# Side-chain replacements in a nanobody against a Mycoplasmatota sigma factor

Target, an RNA polymerase sigma factor from Mycoplasmatota, possibly a single domain: MILDKHQIEQLKNRNEALFETIYEETKRGVYSMIFSIVKDHAQSEDLMQDVYMRMLIKIDQYKVGTNFKNWLLQIAKNQAIDAYRRDKKFQHMDDETIHHMESSRDENPEEEDQFNRMLSVLDDLEKTIVILKVVDDMSHKDIAKIVNKPLGTVLWLYQRALNKLKAYQGDVS

Starting nanobody (VHH): EVQLVESGGGLVQTGDSLRLSCAASGSIFFLANYAWFRQAPGKQRELVARVRFSGSTDYADFAKVRFTISRDTAKQTVYLQMSSLRPEDTAVYYCAVSQDRKEYWGQGTQVTVSS

The predicted pose of the binder on its target:
């Protein structure tokens, strides 16, 4: 995804149609990035608001012609790290209990059910890499930069994730 | 400046249903999260329900079965459908909107549930 100068001005003016398009195309990658860091569904949903608000505030820092999804994911990473640091100070119910206590329905129940089933066999970093590669169409090199891992590690984790998904699909058909 | 006006409160009997409305005016971006809180006499204000801009919802334990939060984005309005009301639900109900790390509050609407 690449934004031109006209689209940047539309976002500055809070054009809702363009914002919704960006949100729908990026929400899964942004959520996965946040969750891989804070590991709490309710907190991740709260941070989604902060990320997209920060996107609008900082839109002038986006370099026209560059990959917008990569720029947005860096904002998401930074917001999640800041939140993680605050919550370690507060502490905090058992993270596993918090994750299992999420009760809200996701935005698209049918699609989210299939997606959640596929994700259930992957660890958090594998989920993020798969989402960024498959949904957001990012290169493995760009993924490596955003998740702060060597390219070889990202390639290996992606292959491991694909192997887990193939095993899952063989069971479910 | 965001302004919130709650309506739909009143005196009802145990077992009744009631729908609260909160109309928001001013500059609200669709990133806003909406919530209902309540405060009973002598008690702290507590969350009842929240609906995020994403559609994700949270409910307090007392509200999970009996209350439903919903949002009409075109009208900038949030609703709280309350059913099977009990005397312990008697409180002032407050609407809240959060965006850009700021919270805005309405003046509240009284709900009184008699036996």
């Amino acid at each position: 995804m690449i934004l031109d100068k006209h689209q940047i001005e539309q976002l500055k003016n809070r054009n809702e149609a363009l914002f919704e398009t960006i949100y729908e195309e990026t929400k899964r990658g942004v959520y996965s990035m946040i969750f891989s860091i804070v590991k709490d569904h309710a907190q991740s949903e709260d941070l989604m608001q902060d990320v997209y608000m920060r996107m609008l505030i900082k839109i002038d820092q986006y370099k026209v012609g560059t990959n917008f999804k990569n720029w947005l994911l860096q904002i998401a990473k930074n917001q999640a790290i800041d939140a993680y640091r605050r919550d370690k100070k507060f502490q905090h119910m058992d993270d596993e209990t918090i994750h299992h206590m999420e009760s809200s329905r996701d935005e698209n129940p049918e699609e989210e059910d299939q997606f959640n089933r596929m994700l259930s066999v992957l660890d958090d970093l594998e989920k993020t890499i798969v989402i960024l590669k498959v949904v957001d169409d990012m290169s493995h090199k760009d993924i490596a930069k955003i998740v702060n891992k060597p390219l070889g590690t990202v390639l290996w984790l992606y292959q491991r994730a694909l192997n887990k998904l193939k095993a899952y699909q063989g069971d479910v058909s | 400046e965001v302004q919130l006006v709650e309506s739909g409160g009143g005196l009802v009997q145990t077992g009744d249903s009631l729908r609260l409305s909160c109309a928001a005016s001013g500059s609200i971006f669709f990133l806003a999260n909406y919530a209902w809180f309540r405060q009973a006499p002598g008690k702290q204000r507590e969350l009842v329900a929240r609906v995020r801009f994403s559609g994700s919802t949270d409910y307090a334990d007392f509200a999970k079965v009996r209350f439903t939060i919903s949002r009409d984005t075109a009208k900038q309005t949030v609703y709280l459908q309350m059913s099977s009301l009990r005397p312990e639900d008697t409180a002032v109900y407050y609407c809240a909107v959060s965006q850009d790390r700021k919270e805005y509050w309405g003046q509240g609407t009284q709900v009184t549930v008699s036996s």

Residues are numbered sequentially along each chain, without an antibody numbering scheme. The site is mostly helical. It includes the target's hydrophobic F19, Y23, M48, Y52, M53 and L56, its polar Q49, its acidic E16, E20, E45 and D46, and R14 in a loop. The nanobody meets it with its three binding loops, CDR1, CDR2 and CDR3.

Every structure and outcome here is computed, with no lab measurement behind it. Each variant is built on and compared with the working design, the best one so far.

## R50N

Q: Does the R50N variant retain, exceed or fall short of the starting design's binding?

A: It is predicted to fall short. The binder's R50, in CDR2, forms a salt bridge with target D46. Asparagine is shorter and uncharged, and the variant cannot be placed reliably on the target, which suggests that the charge pair helps hold it there.

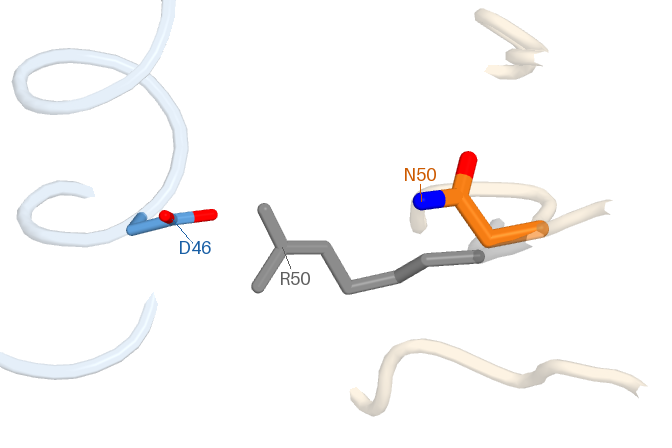
R50N beside target D46, with the old side chain gray, the new one orange and target residues blue, as in all close-ups. Dashes in these pictures mark polar contacts in a single prediction; the discussion ignores those that don't recur across predictions.

## F30N, R50Y and F53H

Q: Do F30N, R50Y and F53H together cost anything in binding?

A: Yes, much of the predicted binding is lost. Beforehand, binder F30 in CDR1 rests on target E16 and F19. In CDR2, R50 pairs with target D46, and F53 lies against target Y23, M48 and Q49. Two hydrophobic rings turn more polar and a positive charge disappears, leaving no dependable arrangement. The damage cannot be assigned to any one replacement.

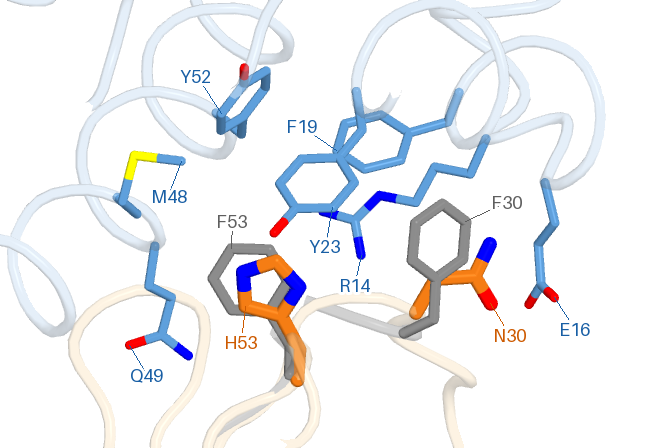
F53H and F30N, with the variant laid onto the earlier design's pose, near target R14, E16, F19, Y23, M48, Q49 and Y52.

## L31I, R52K and F53Y

Q: Do L31I, R52K and F53Y weaken the interaction with the target?

A: Yes, the predicted interaction weakens sharply. Binder L31 in CDR1 sits against target F19, Y52 and M53, with a backbone hydrogen bond to Q49. Binder R52 in CDR2 lies along target E45 and pairs with D46, next to the ring of binder F53.

All three replacements are conservative, yet the variant finds no trustworthy position. Isoleucine branches earlier, lysine offers fewer hydrogen bonds and tyrosine adds a hydroxyl. Exact shape may matter in at least one of these places.

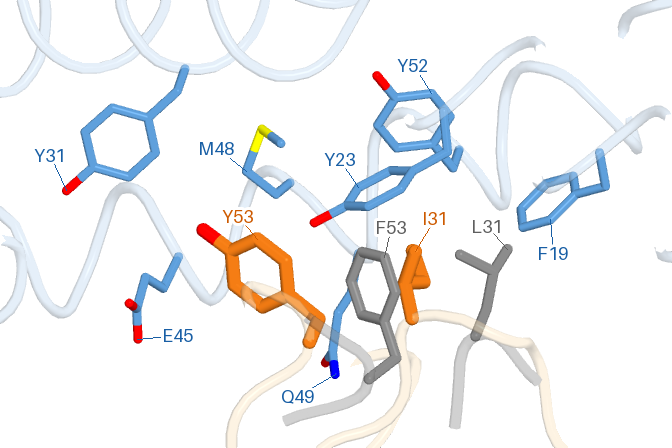
L31I and F53Y among target F19, Y23, Y31, E45, M48, Q49, Y52.

## Q99M

Q: If Q99M were the only difference from the working design, would binding remain the same?

A: No, it is predicted to increase. Binder position 99, in CDR3, only grazes target Q49, whether it holds polar glutamine or nonpolar methionine. The contacts therefore do not explain the gain. Q99M joins the working design.

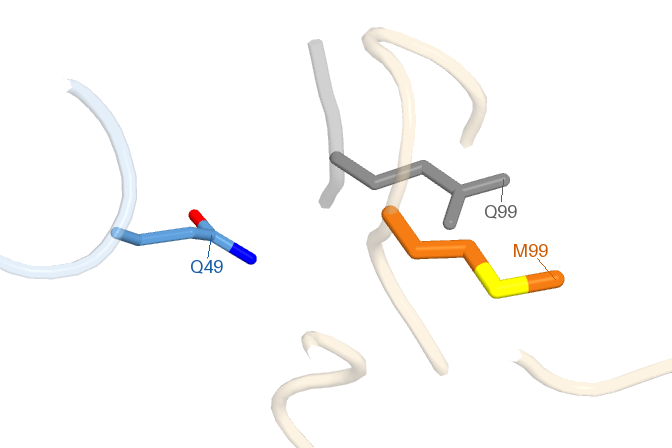
Q99M beside target Q49.

## F30R

Q: Does the F30R variant retain, exceed or fall short of the working design's binding?

A: Its predicted binding falls short. Binder F30 lies against target E16, F19, E20 and Y23. Arginine keeps F19 and Y23 and forms a salt bridge with E20, but the nanobody shifts.

Binder F29 leaves target R14 and L56, and binder R50 loses its bridge to D46. Binder R101 gains a bridge to target D50 but also nears the positive R86. In this setting, the losses seem to outweigh the new charge pairs, and F30 stays.

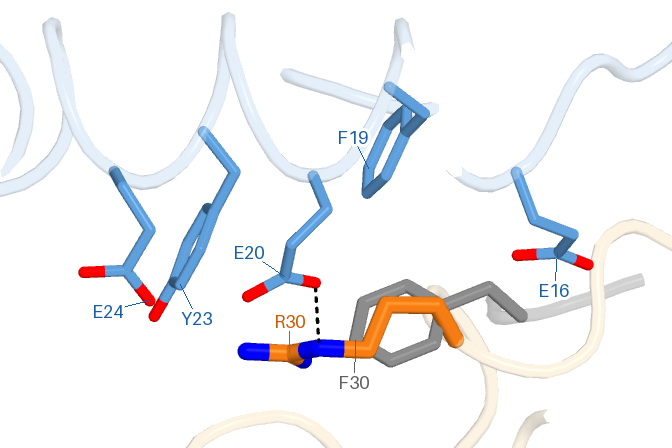
F30R near target E16, F19, E20, Y23 and E24.

## R52G

Q: Does R52G cost anything in binding?

A: Yes, the predicted loss is large. Glycine removes the whole binder side chain that runs along target E45 and forms a salt bridge with D46, and no reliable complex emerges. This acidic patch probably needs a long, positive partner, though glycine may also loosen CDR2.

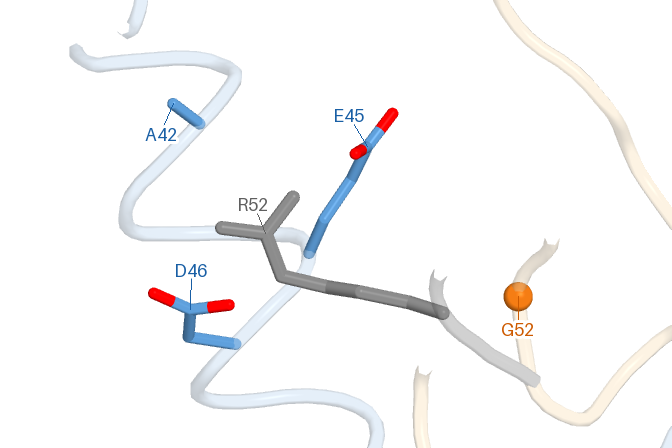
R52G near target A42, E45 and D46.

## S54T

Q: Does S54T weaken the interaction?

A: No, the modelled interaction tightens. Binder S54 in CDR2 hydrogen-bonds to target E45. Threonine keeps that bond and, as the nanobody shifts, also rests against target Y23 and M48. Its extra methyl group plausibly suits these hydrophobic neighbors while the hydroxyl still serves the acid. S54T is carried forward alongside Q99M.

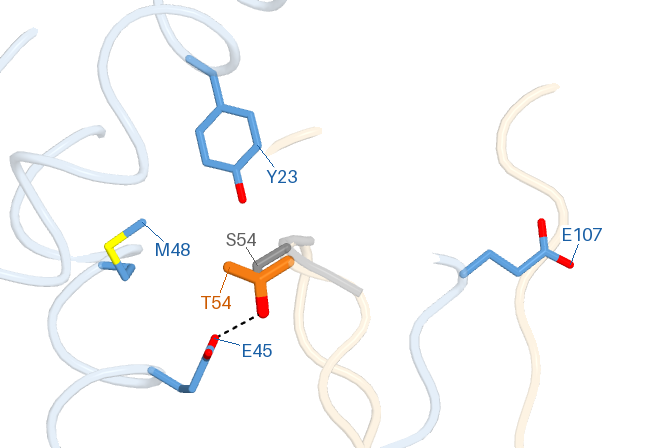
S54T near target Y23, E45, M48 and E107.

## S27D, F30R and D100G

Q: If S27D, F30R and D100G were the only differences from the working design, would binding remain the same?

A: No, predicted binding would increase. Binder position 27, in CDR1, has no lasting target contact before or after. R30 keeps the phenylalanine's contact with target F19 and adds a salt bridge to E20, and binder F29 gains contact with F19. In CDR3, D100 rests on target M53, whereas G100 makes a backbone hydrogen bond to Q49.

F30R alone does worse in an earlier design, so its effect may depend on the accompanying replacements or on T54. None of the three can be credited separately, and all enter the working design.

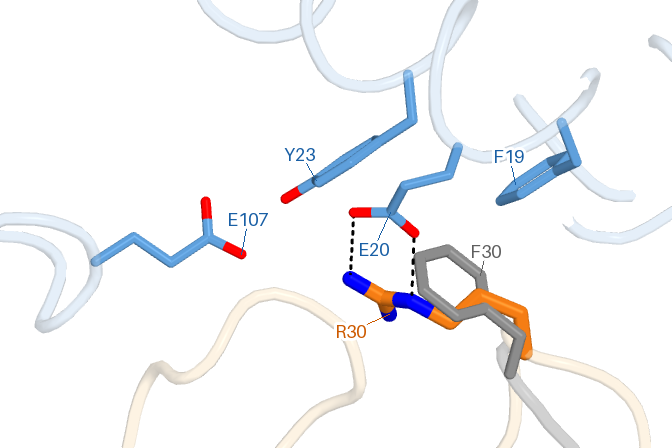
F30R near target F19, E20, Y23 and E107.

## T54V

Q: Does the T54V variant retain, exceed or fall short of the working design's binding?

A: It falls short in the prediction. Valine resembles threonine in shape but has no hydroxyl. It sits against target Y23, E45 and M48 and loses the hydrogen bond to E45. Binder R52 gains a salt bridge to E45, and binder S56 trades packing for a hydrogen bond there, apparently without making up the loss. Comparing serine, threonine and valine suggests that position 54 benefits from both hydroxyl and methyl, so T54 stays.

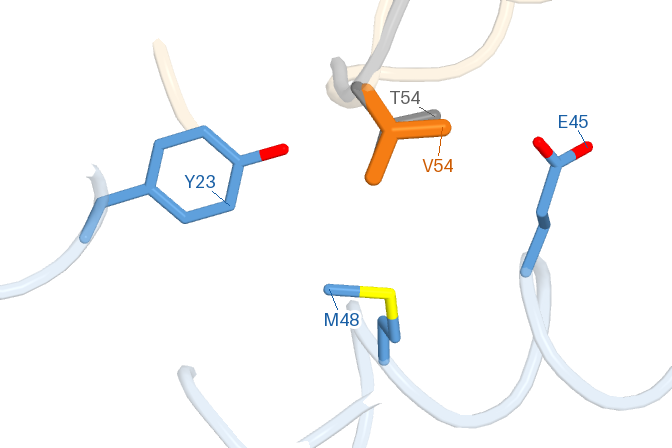
T54V near target Y23, E45 and M48.

## G55F

Q: Does G55F cost anything in binding?

A: Yes, predicted binding drops. Binder G55 in CDR2 has no regular contact with the target, and phenylalanine merely brushes target E107. The contacts do not account for the drop, although a bulky, largely unpartnered ring may sit poorly in this loop.

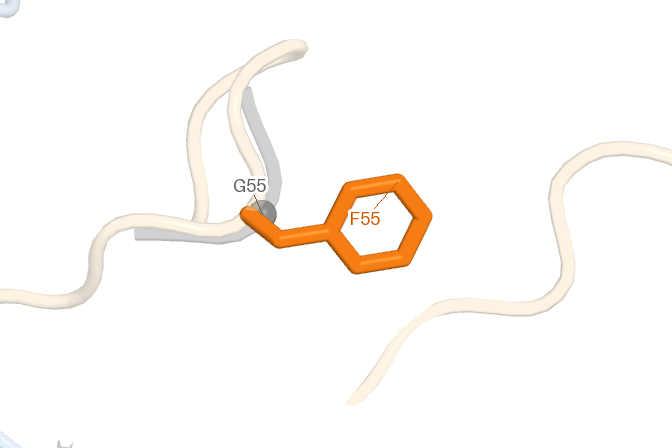
G55F, with no target residue close enough to be drawn.

## A32I

Q: Does A32I weaken the interaction?

A: No, the predicted interaction is essentially unaffected. Binder position 32, in CDR1, makes only glancing contact with target Q49 as either alanine or isoleucine, while binder T54 picks up contact with target Y23. The added bulk seems to find little to grip, and the working design keeps A32.

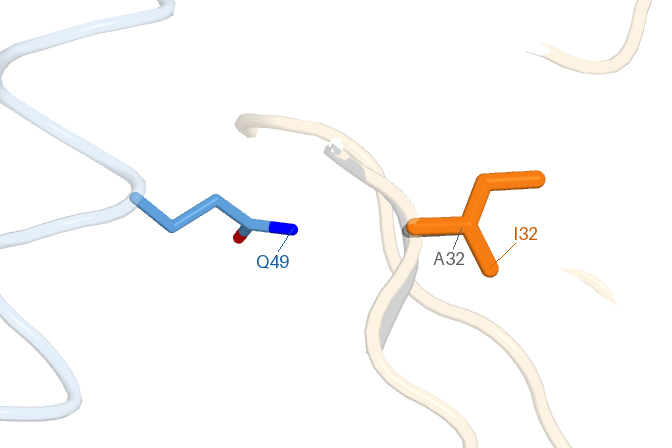
A32I beside target Q49.

## L31R, N33D and G100Y

Q: If L31R, N33D and G100Y were the only differences from the working design, would binding remain the same?

A: No, it is expected to decrease. The nanobody shifts, and binder position 31 abandons target F19, Y52 and M53 and its backbone bond to Q49. As arginine, it lies against target E20 and Y23 and forms salt bridges with E20 and E24. Binder N33 in CDR1 only skims target Q49, while D33 hydrogen-bonds to it but sits near the equally negative D46. Binder Y100 gives up glycine's bond to Q49, lies on target D50, M53 and I57, and hydrogen-bonds to R54.

Elsewhere, binder D27 pairs with target R14, and binder F29 reaches M53. Binder R30 leaves target F19 and E20 for E16, and binder S56 comes off E45. The new contacts apparently fail to replace the old, though no single replacement can be blamed.

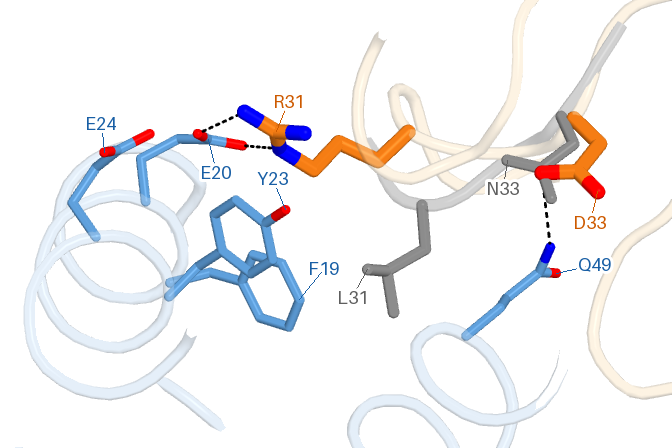
L31R and N33D, with the old binder laid onto the new pose, near target F19, E20, Y23, E24 and Q49.

## G55D

Q: Does the G55D variant retain, exceed or fall short of the working design's binding?

A: It is predicted to retain it. Neither glycine nor aspartate at binder position 55 engages the target steadily, though binder T54 gains contact with target Y23. Glycine thus seems dispensable, and phenylalanine's trouble here may be its size or hydrophobicity. With no clear gain, G55 stays.

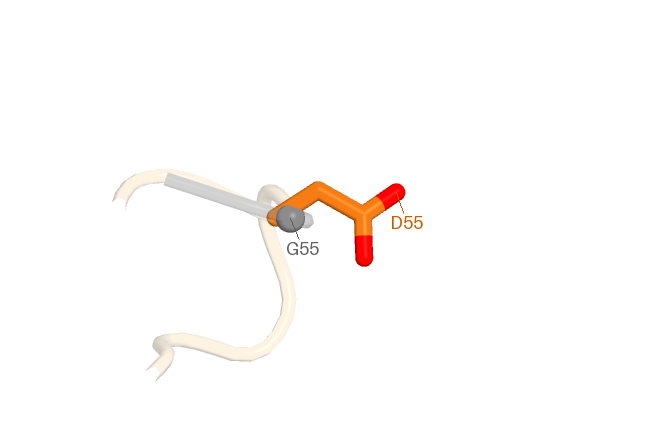
G55D, with the old binder laid onto the new pose and no target residue close enough to be drawn.

## F29G

Q: Does F29G cost anything in binding?

A: Yes, some predicted binding is lost. Binder F29 in CDR1 lies against target R14, E16, F19 and L56. Glycine keeps none of these contacts, and the nanobody shifts. The cause could be the missing bulk or a more flexible loop.

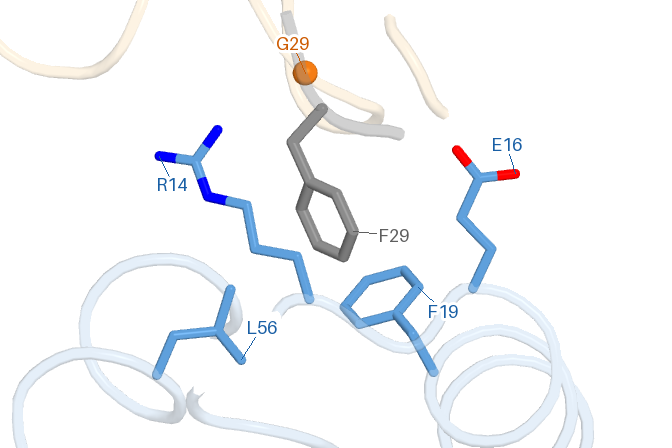
F29G near target R14, E16, F19 and L56.

## F29M

Q: Does F29M weaken the interaction?

A: No, the modelled interaction is about the same. Yet methionine also lets go of target R14, E16, F19 and L56. The nanobody shifts, and binder R101 nears the like-charged target R86. Lost ring contacts alone therefore cannot explain the glycine result, and a sizable side chain may instead support the loop's shape. F29 remains in the working design.

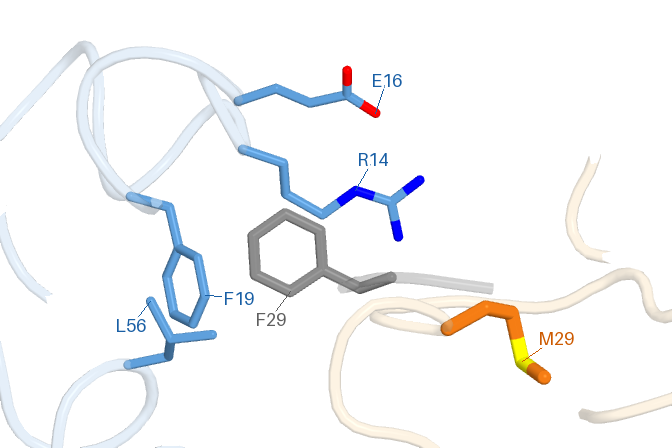
F29M near target R14, E16, F19 and L56.

## L31T, N33Y and G100I

Q: If L31T, N33Y and G100I were the only differences from the working design, would binding remain the same?

A: No, predicted binding would fall steeply. Threonine is smaller and more polar than the binder leucine that meets target F19, Y52 and M53. Tyrosine and isoleucine add bulk where binder N33 grazes target Q49 and binder G100 bonds to it. The variant has no credible placement. Poorer hydrophobic contact and crowding around Q49 are both possible causes.

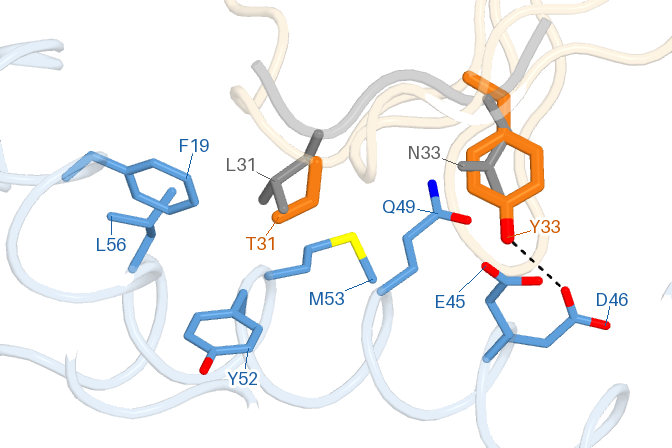
L31T and N33Y near target F19, E45, D46, Q49, Y52, M53 and L56.

## R30Y, A32S and G100Y

Q: Does the variant with R30Y, A32S and G100Y retain, exceed or fall short of the working design's binding?

A: It is predicted to fall far short. Tyrosine at binder position 30 cannot make arginine's salt bridge to target E20. Serine adds a hydroxyl at position 32, on the fringe of target Q49, and a large ring replaces the glycine bonded to Q49. The complex cannot be modelled with confidence, and the three effects cannot be separated. Every variant that enlarges G100 does worse, but always with other replacements present.

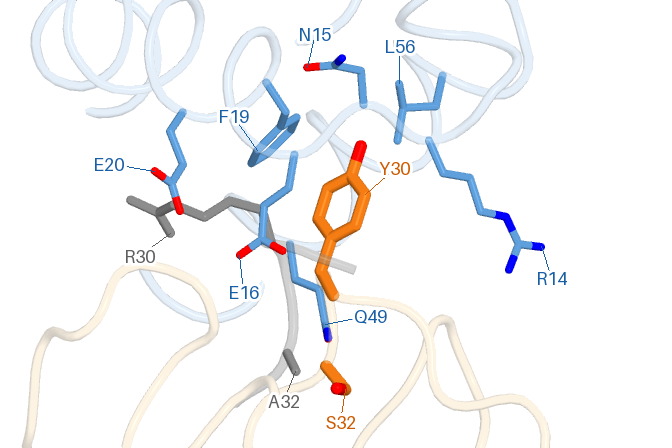
R30Y and A32S near target R14, N15, E16, F19, E20, Q49 and L56.

## The resulting design

The best design overall carries S27D, F30R, S54T, Q99M and D100G. Its predicted binding is far better than the starting design's, with moderate confidence in the modelled interface.

Its sequence: EVQLVESGGGLVQTGDSLRLSCAASGDIFRLANYAWFRQAPGKQRELVARVRFTGSTDYADFAKVRFTISRDTAKQTVYLQMSSLRPEDTAVYYCAVSMGRKEYWGQGTQVTVSS

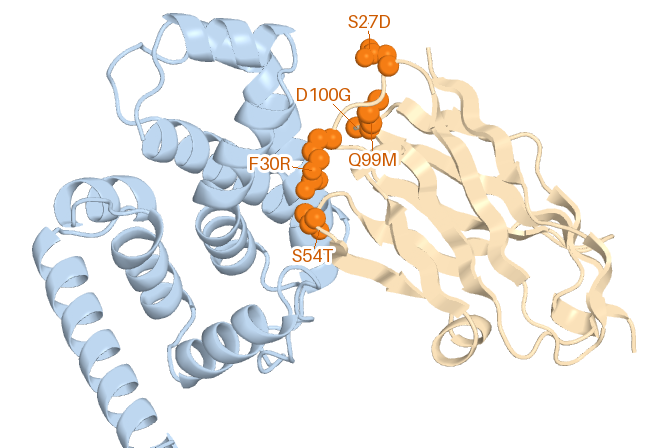
The whole final complex, with the target pale blue, the binder pale orange and side chains that differ from the start as orange spheres.

## What this target wants from a binder

The predictions favor long, positive side chains at binder positions 50 and 52, facing target D46 and E45. They also favor threonine at 54, which bonds to E45 while resting on M48. Binder L31 and F53 cover the hydrophobic surface of target F19, Y23, M48, Y52 and M53. Both seem worth keeping, though neither is replaced on its own.

Target Q49 takes backbone hydrogen bonds from binder L31, S98 and G100. Arginine at binder position 30 pairs with target E20, but is favored only in a design that also has D27, T54 and G100. Methionine at 99 helps for reasons the contacts leave open. Position 29 accepts phenylalanine or methionine, while isoleucine at 32 and aspartate at 55 make little difference.

The predictions argue against removing either CDR2 arginine's charge, dropping the hydroxyl at 54, putting glycine at 29 or placing phenylalanine at 55. More tentatively, they disfavor bulk at 100. A new salt bridge is not enough to expect a gain, especially when the nanobody shifts and gives up established contacts.